# Designing a minibinder against an HPF/RaiA family protein from Variovorax

The surface covered here is mostly the exposed face of a β-sheet, with neighbouring loops and one helix at its edge. It mixes a nonpolar strip with acidic patches and a few basic residues. It belongs to an HPF/RaiA family ribosome-associated protein from Variovorax, and the binder is a small protein of two helices and two strands. Every structure and every verdict below comes from computation; nobody has measured binding here.

Target sequence: MEIHINTGNGMENKTTLETWADSEIRRTLGRFSDDVHRIEVHLSDENSGKGGADDKRCVIEAHVTQLPAVAVTHQASSVDEAFRGAESKARRALDSLLGKHKEHRDHTSIRTQPEVLED

Starting binder sequence: GTISREEAIRRLREIYREFGFEDPGPDGVKFEFEVEEDGKTISLAKFRAIAKDYRRMLEARKRRLQ

Folding the sequences together gives this model.
């Protein structure tokens, strides 16, 4: 499973953030490594000087073998909260997509997790 | 105002196509985002923020691949 961490130009301590985010993705999403071949993460800060409280952003895109990619974003007042929110959304979406698919009891049951994939 | 979840998804797919990264099939990318309590709509302000987030990621991806 390849992991690509990108930080926006407004971010501080980029190397430390990228190392931390890589480690966190491996810890929390690593169990999907048989099915997810690439994860892209983008962390950014959208103008803390002029913006509202939710100026930290995290986008995660997970590329699943032979299935649609999953894309999520979360906005928060800190990088940690933005990342954790996005990671949680990605984990739930991947659990739903892969758990139902692997059981071969295929209900096409994305609708059994409405808060994660609302169709 | 607000826009529907379906319209938001259509607009996000258009952004991906602008960068050339979306699979043209109906199952290219599944987007997850928070909707209003009705489960059907998202505020225009929230949608614009989400769209900007995806544009930033796609810009970074394009630079990396060049």
């Amino acid at each position: 499973m390849e992991i690509h961490i990108n930080t926006g130009n407004g971010m501080e301590n980029k190397t430390t953030l990228e190392t931390w985010a890589d480690s966190e993705i491996r810890r929390t999403l690593g169990r999907f490594s048989d099915d997810v071949h690439r994860i892209e993460v983008h962390l950014s800060d959208e103008n803390s000087g002029k913006g509202g409280a939710d100026d930290k952003r995290c986008v995660i895109e997970a590329h699943v073998t032979q299935l649609p990619a999953v894309a999520v974003t979360h906005q928060a007042s800190s990088v940690d909260e933005a990342f954790r929110g996005a990671e949680s959304k990605a984990r739930r979406a991947l659990d739903s997509l892969l758990g139902k698919h692997k059981e071969h009891r295929d209900h096409t049951s994305i609708r059994t997790q409405p808060e994660v994939l609302e169709d | 105002g607000t826009i529907s979840r379906e319209e938001a998804i259509r607009r996000l797919r258009e952004i991906y196509r602008e960068f050339g990264f979306e699979d043209p099939g109906p199952d290219g990318v599944k987007f997850e985002f928070e909707v209003e309590e009705d489960g059907k709509t998202i505020s225009l302000a929230k949608f614009r923020a989400i769209a900007k987030d995806y544009r930033r990621m796609l810009e970074a991806r394009k630079r990396r691949l060049q």

On the target, Val59, Ala71, Val72 and Thr73 form the strip. Glu40, Glu46 and Glu61 supply negative charge, while Arg57 and Lys89 supply positive charge. In the starting model, the binder's strand 2 pairs with the target's backbone around Ala69 and Ala71, and its helix 2 lies across the strip and the acids. Each variant below changes the working design, which is the best design so far.

1. What happens when two tyrosines change together, Y16F on helix 1 and Y54W on helix 2?

Result: Y16F/Y54W is strongly disfavored by the calculation, and the working design stays. Tyr16 hydrogen-bonds to the target's Glu61; Phe16, lacking the hydroxyl, only grazes it. Tyr54 packs against Val59, Ala71 and Thr73, and its side chain hydrogen-bonds to the backbone of Ala71 and Val72. Trp54 loses those bonds and Thr73, though it reaches Glu61. Tryptophan's extra bulk may fit poorly, but the two substitutions cannot be separated.

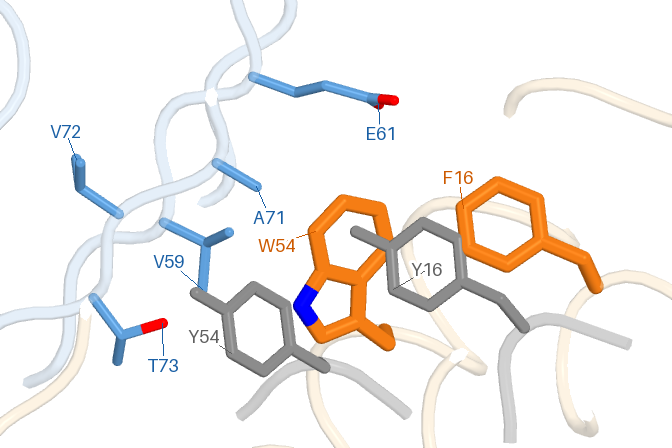
Close-up of Y16F and Y54W, with the old side chains in gray, the new ones in orange and the target's Val59, Glu61, Ala71, Val72 and Thr73 in blue. In every panel, a dashed line is a polar contact in that particular model; only those that persist from model to model count as bonds in the text.

2. Val35 sits in a loop after strand 2. Would a long, charged side chain, V35R, do better there?

Result: it ranks far lower, so Val35 remains. Val35 has no steady contact with the target, and the model of the variant is too uncertain to read contacts from. Arginine swaps a nonpolar side chain for a charged one, which may be unwelcome here, but the contacts do not show why.

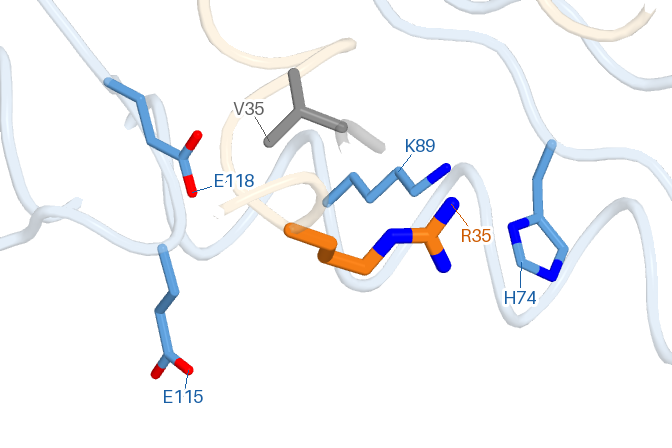
Close-up of V35R, laid onto the earlier design's pose, near the target's His74, Lys89, Glu115 and Glu118.

3. Leucine and isoleucine are the same size but branch differently. Does I50L, on helix 2, matter?

Result: I50L is predicted to be harmful, and Ile50 is kept. Both side chains pack against the target's Thr73. The binder's Asp53 even moves away from the like-charged Glu46, which ought to help if anything. The contacts leave the drop unexplained; the different branching is one possible cause.

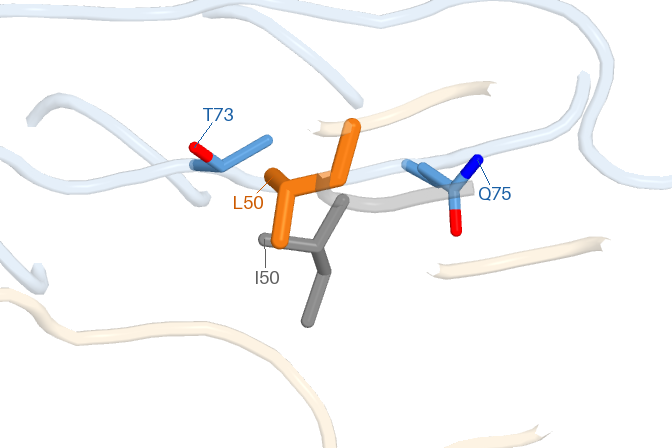
Close-up of I50L beside the target's Thr73 and Gln75.

4. Glu32 lies on strand 2. What if its charge is reversed, E32K?

Result: the modelled interaction gets weaker, so the glutamate stays. Lys32 keeps the backbone hydrogen bond with Ala71 and the packing on Val72, and even adds Ala93. The likely problem is charge: the target's Lys89 is nearby, and two positive groups repel.

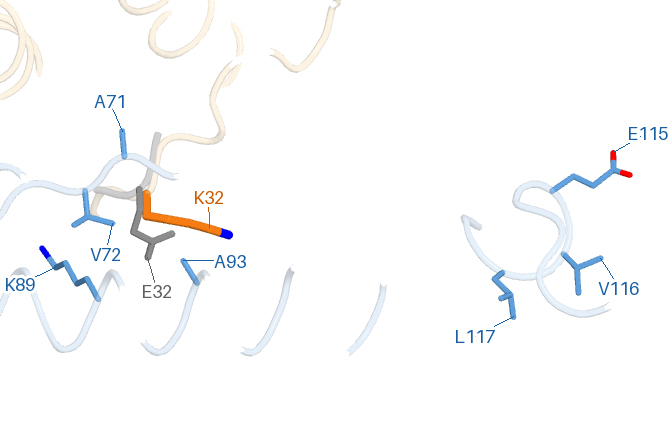
Close-up of E32K, with the target's Ala71, Val72, Lys89, Ala93, Glu115, Val116 and Leu117.

5. And if the same residue carries no charge at all, E32M?

Result: this substitution is predicted to diminish binding severely, and the working design is unchanged. The variant has no reliable placement on the target, so its contacts cannot be compared with Glu32's backbone bond to Ala71 and packing on Val72. Losing the negative charge near Lys89 is a plausible reason, in line with the lysine variant.

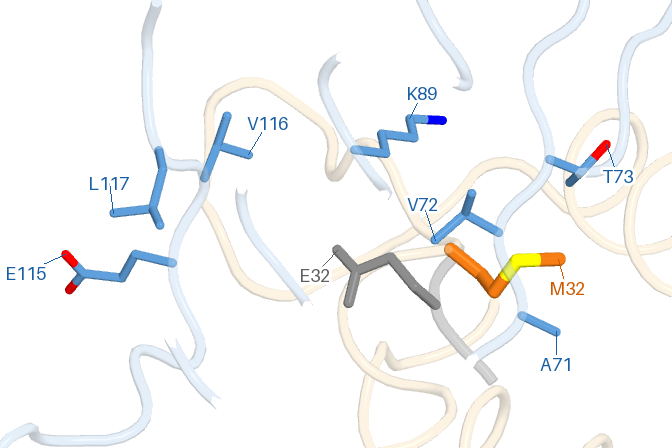
Close-up of E32M, with the target's Ala71, Val72, Thr73, Lys89, Glu115, Val116 and Leu117.

6. Tyr54 on helix 2 both packs and hydrogen-bonds. What does removing only its hydroxyl, Y54F, do?

Result: Y54F is favored by the calculation and becomes part of the working design. The side-chain hydrogen bonds to the backbone of Ala71 and Val72 disappear, yet Phe54 still packs on Val59, Ala71 and Thr73 and now on Val72 too. Glu32 gains a backbone hydrogen bond with Thr73, and Asp53 is no longer close to Glu46. A fully nonpolar ring probably suits this largely nonpolar strip.

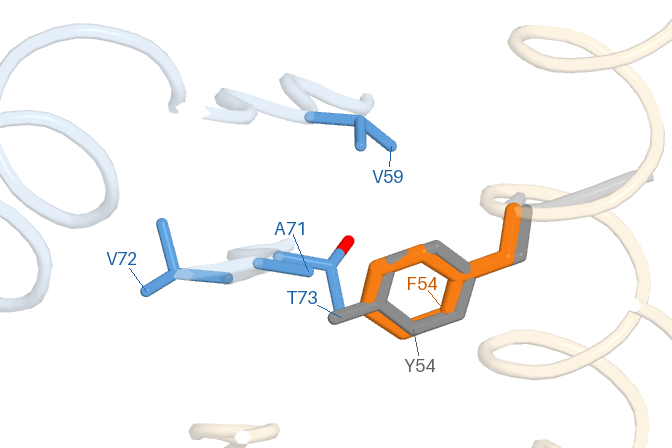
Close-up of Y54F over the target's Val59, Ala71, Val72 and Thr73.

7. Val29 is in the loop leading into strand 2. Is a polar amide, V29N, acceptable?

Result: the variant ranks far lower, and Val29 is retained. Valine lightly touches the target's Pro68, Ala69 and Ala71; Asn29 holds no steady contact. Nearby, Gly28 loses its backbone hydrogen bond with Ala69, and Lys30 loses its packing on Pro68. New packing by Tyr16 on Glu61 and Arg56 on His42 does not compensate. An amide probably offers little to these nonpolar neighbours.

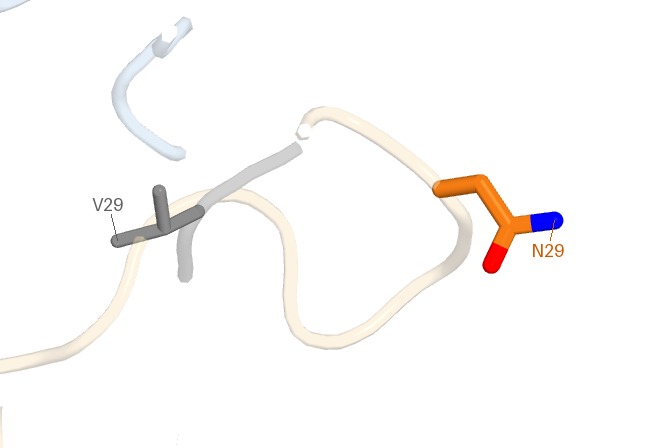
Close-up of V29N, with the old binder laid onto the new pose; no target residue is close enough to be drawn.

8. Now three substitutions at once: E22S in a loop, with K52I and R61H on helix 2. What is their combined effect?

Result: E22S/K52I/R61H is predicted to be very harmful and is not carried forward. In the working design Glu22 sits near the like-charged Glu61, Lys52 forms a salt bridge with Glu46, and Arg61 bridges Glu40 and Glu61. The variant has no trustworthy pose. Weakening the positive charge opposite these acids is a likely factor, though no single substitution can be blamed.

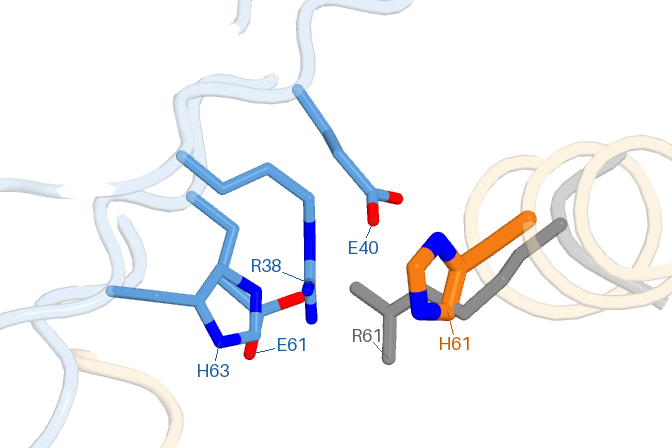
Close-up of R61H, laid onto the earlier design's pose, near the target's Arg38, Glu40, Glu61 and His63.

9. Consider a charge in the loop, V35D, together with an aromatic ring on helix 2, M57F. Do they help as a pair?

Result: V35D/M57F is heavily disfavored, leaving the working design as it was. Val35 touches nothing steadily, while Met57 packs on the target's His42, Val59 and Glu61. The variant's placement is too uncertain to interpret. The new charge at 35 is a suspect, but this pair alone cannot settle it.

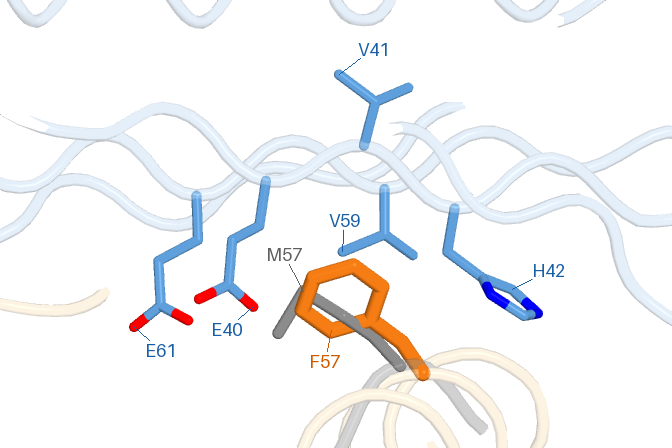
Close-up of M57F, laid onto the earlier design's pose, near the target's Glu40, Val41, His42, Val59 and Glu61.

10. Does the phenylalanine fare differently in other company, V29T/K30V/M57F, with the first two at the start of strand 2?

Result: this variant ranks higher and becomes the working design. Thr29 packs on Ala69. Val30 keeps Lys30's backbone hydrogen bonds with Ala69 and Ala71 but packs on Val70 instead of Pro68. Phe57 keeps Met57's contacts and adds Glu40. Gly28 loses its backbone bond with Ala69, while Arg61 gains a hydrogen bond to His63. The larger ring at 57 may cover more of the surface, but the credit is shared.

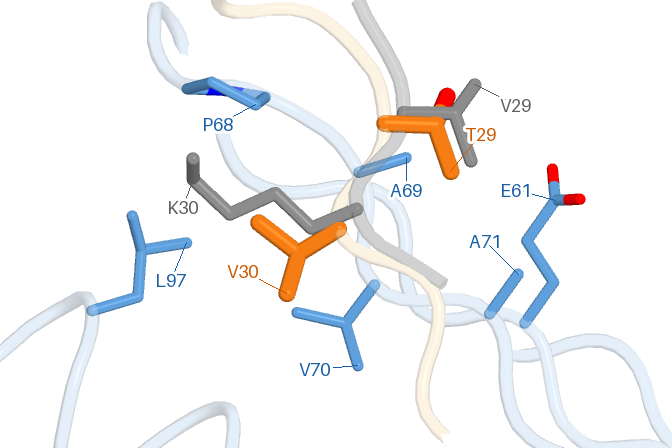
Close-up of V29T and K30V, with the target's Glu61, Pro68, Ala69, Val70, Ala71 and Leu97.

11. Can small adjustments refine the result: E22D in the loop, and D53E and F57Y on helix 2?

Result: E22D/D53E/F57Y is predicted to diminish binding greatly, so none is kept. Glu22 has no steady contact. Asp53 forms a salt bridge with the target's Arg57 and hydrogen-bonds to Thr73, while Phe57 packs on Glu40, His42, Val59 and Glu61. No dependable pose shows what replaces this. A longer acid or an added hydroxyl could disturb a well-filled region, but which matters is unknown.

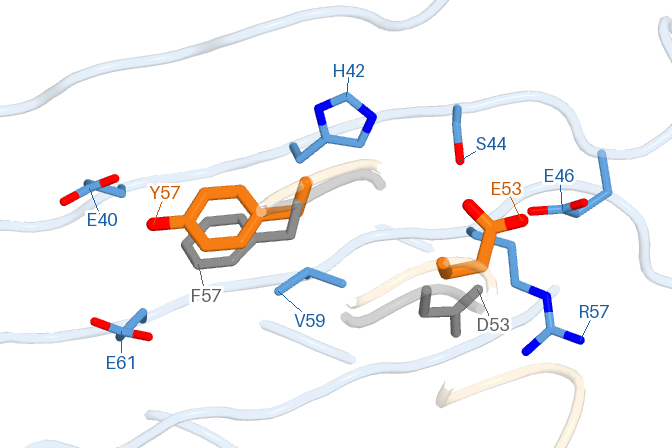
Close-up of D53E and F57Y, laid onto the earlier design's pose, near the target's Glu40, His42, Ser44, Glu46, Arg57, Val59 and Glu61.

12. What does V35D do by itself?

Result: it ranks lower, and Val35 stays. Neither valine nor aspartate holds a steady contact with the target, so the contacts do not account for the loss. Since arginine also does badly here, charge of either sign appears unwelcome.

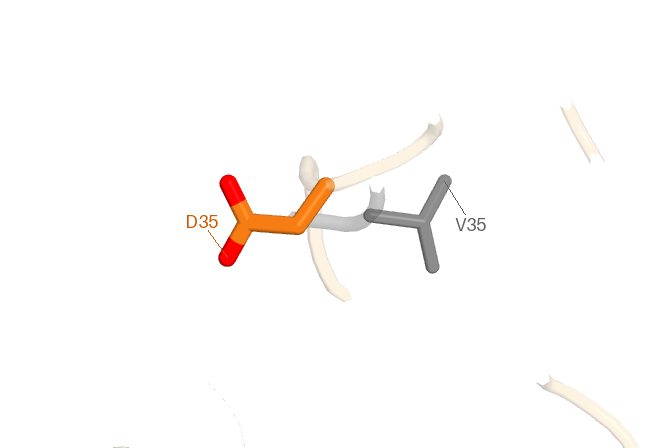
Close-up of V35D; no target residue is close enough to be drawn.

13. How does the interface respond to F31D on strand 2 with R56M and R61E on helix 2?

Result: the modelled interaction gets much weaker, and the working design stands. Phe31 packs on the target's Ala71, Arg56 forms a salt bridge with Glu46, and Arg61 does so with Glu40 and Glu61. The variant yields no confident placement. Putting an acid at binder position 61, facing the target's acids, should cause repulsion, but the three effects are entangled.

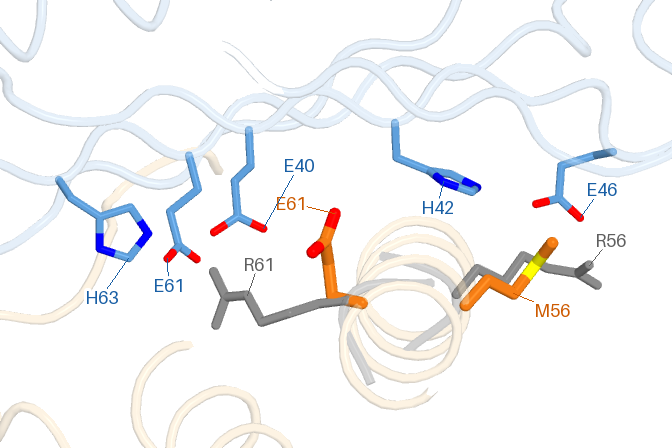
Close-up of R56M and R61E, laid onto the earlier design's pose, near the target's Glu40, His42, Glu46, Glu61 and His63.

14. A gentler set follows: F31Y on strand 2, with R56K and A60E on helix 2. Is similar chemistry good enough?

Result: F31Y/R56K/A60E is disfavored, and nothing changes. Tyr31 still packs on Ala71, and Lys56 keeps the salt bridge with Glu46. Glu60 even adds a hydrogen bond to Asn6 and packing on His42, beyond Ala60's packing on Asn6. Arg61 loses its hydrogen bond to His63. The contacts do not clearly explain the drop.

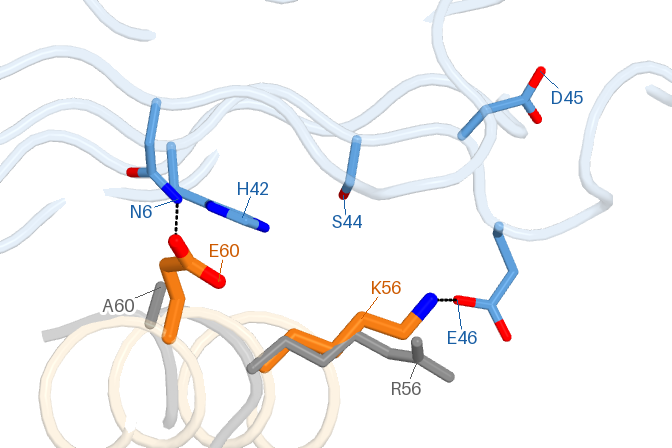
Close-up of R56K and A60E, with the target's Asn6, His42, Ser44, Asp45 and Glu46.

15. What about two positions that scarcely meet the target, G25N in a loop and A49D on helix 2?

Result: G25N/A49D is predicted to be helpful, and both substitutions enter the working design. Position 25 still has no steady contact. Ala49 barely meets Arg57; Asp49 lightly touches both Arg57 and Gln75. Elsewhere, Asp23 gains a hydrogen bond to His63, and Pro24 packs on Glu61 and His63. A negative charge near Arg57 is plausibly favorable, but the pair shares the credit.

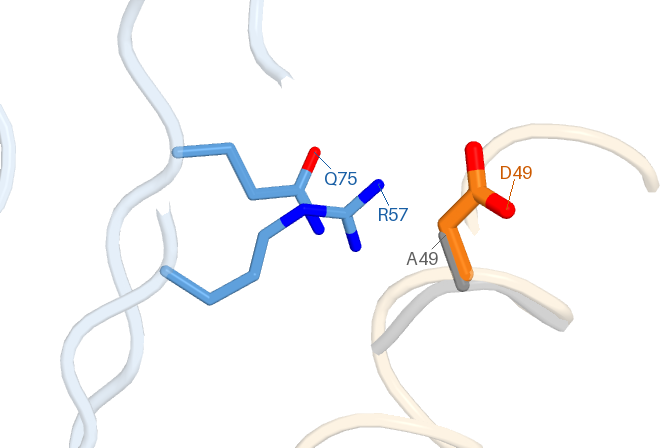
Close-up of A49D beside the target's Arg57 and Gln75.

16. Finally, can smaller or uncharged side chains serve: F31T on strand 2, with F54M and R56Q on helix 2?

Result: F31T/F54M/R56Q ranks far lower and is set aside. Phe31 packs on Ala71, Phe54 covers Val59, Ala71, Val72 and Thr73, and Arg56 pairs with Glu46. The variant's pose is not reliable enough to compare. Two aromatic rings and a positive charge vanish together, a plausible but undivided cause.

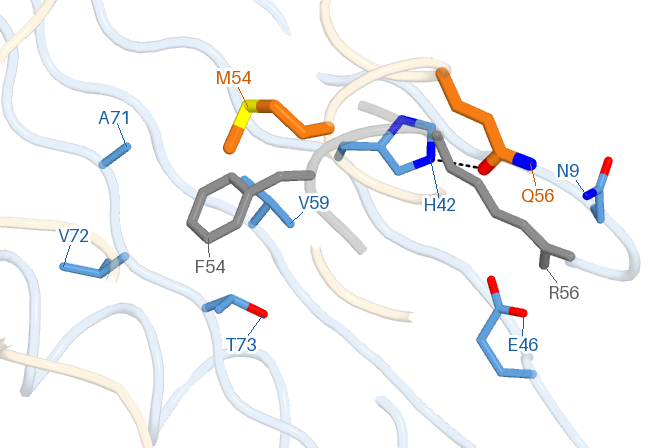
Close-up of F54M and R56Q, with the target's Asn9, His42, Glu46, Val59, Ala71, Val72 and Thr73.

The best design overall is therefore the one from variant 15, combining Y54F, V29T/K30V/M57F and G25N/A49D. It is predicted to be far better than the start.

Final binder sequence: GTISREEAIRRLREIYREFGFEDPNPDGTVFEFEVEEDGKTISLAKFRDIAKDFRRFLEARKRRLQ

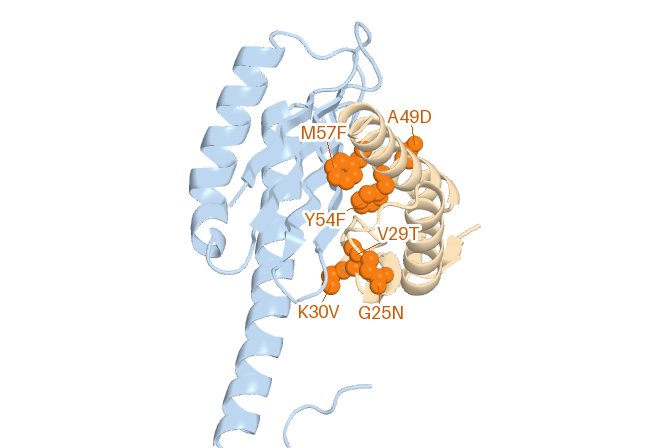
The whole final complex, with the target in pale blue, the binder in pale orange and the side chains that differ from the start as orange spheres.

What does this target want from a binder? The predictions favor a nonpolar aromatic ring at position 54, over Val59, Ala71, Val72 and Thr73. Phenylalanine also does well at 57, and at 31 it outlasts every replacement tried, though those were tested only in combinations. Isoleucine is preferred to leucine at 50.

Charge should complement the target. Arginines at 56, 61 and 64 face its acids, Asp53 pairs with Arg57, and Glu32 suits the neighbourhood of Lys89 better than lysine or methionine. Along the edge strand, backbone hydrogen bonds to Ala69 and Ala71 accompany small side chains at 29 and 30; asparagine at 29 is best avoided. So is charge at 35, even without a visible contact to explain it.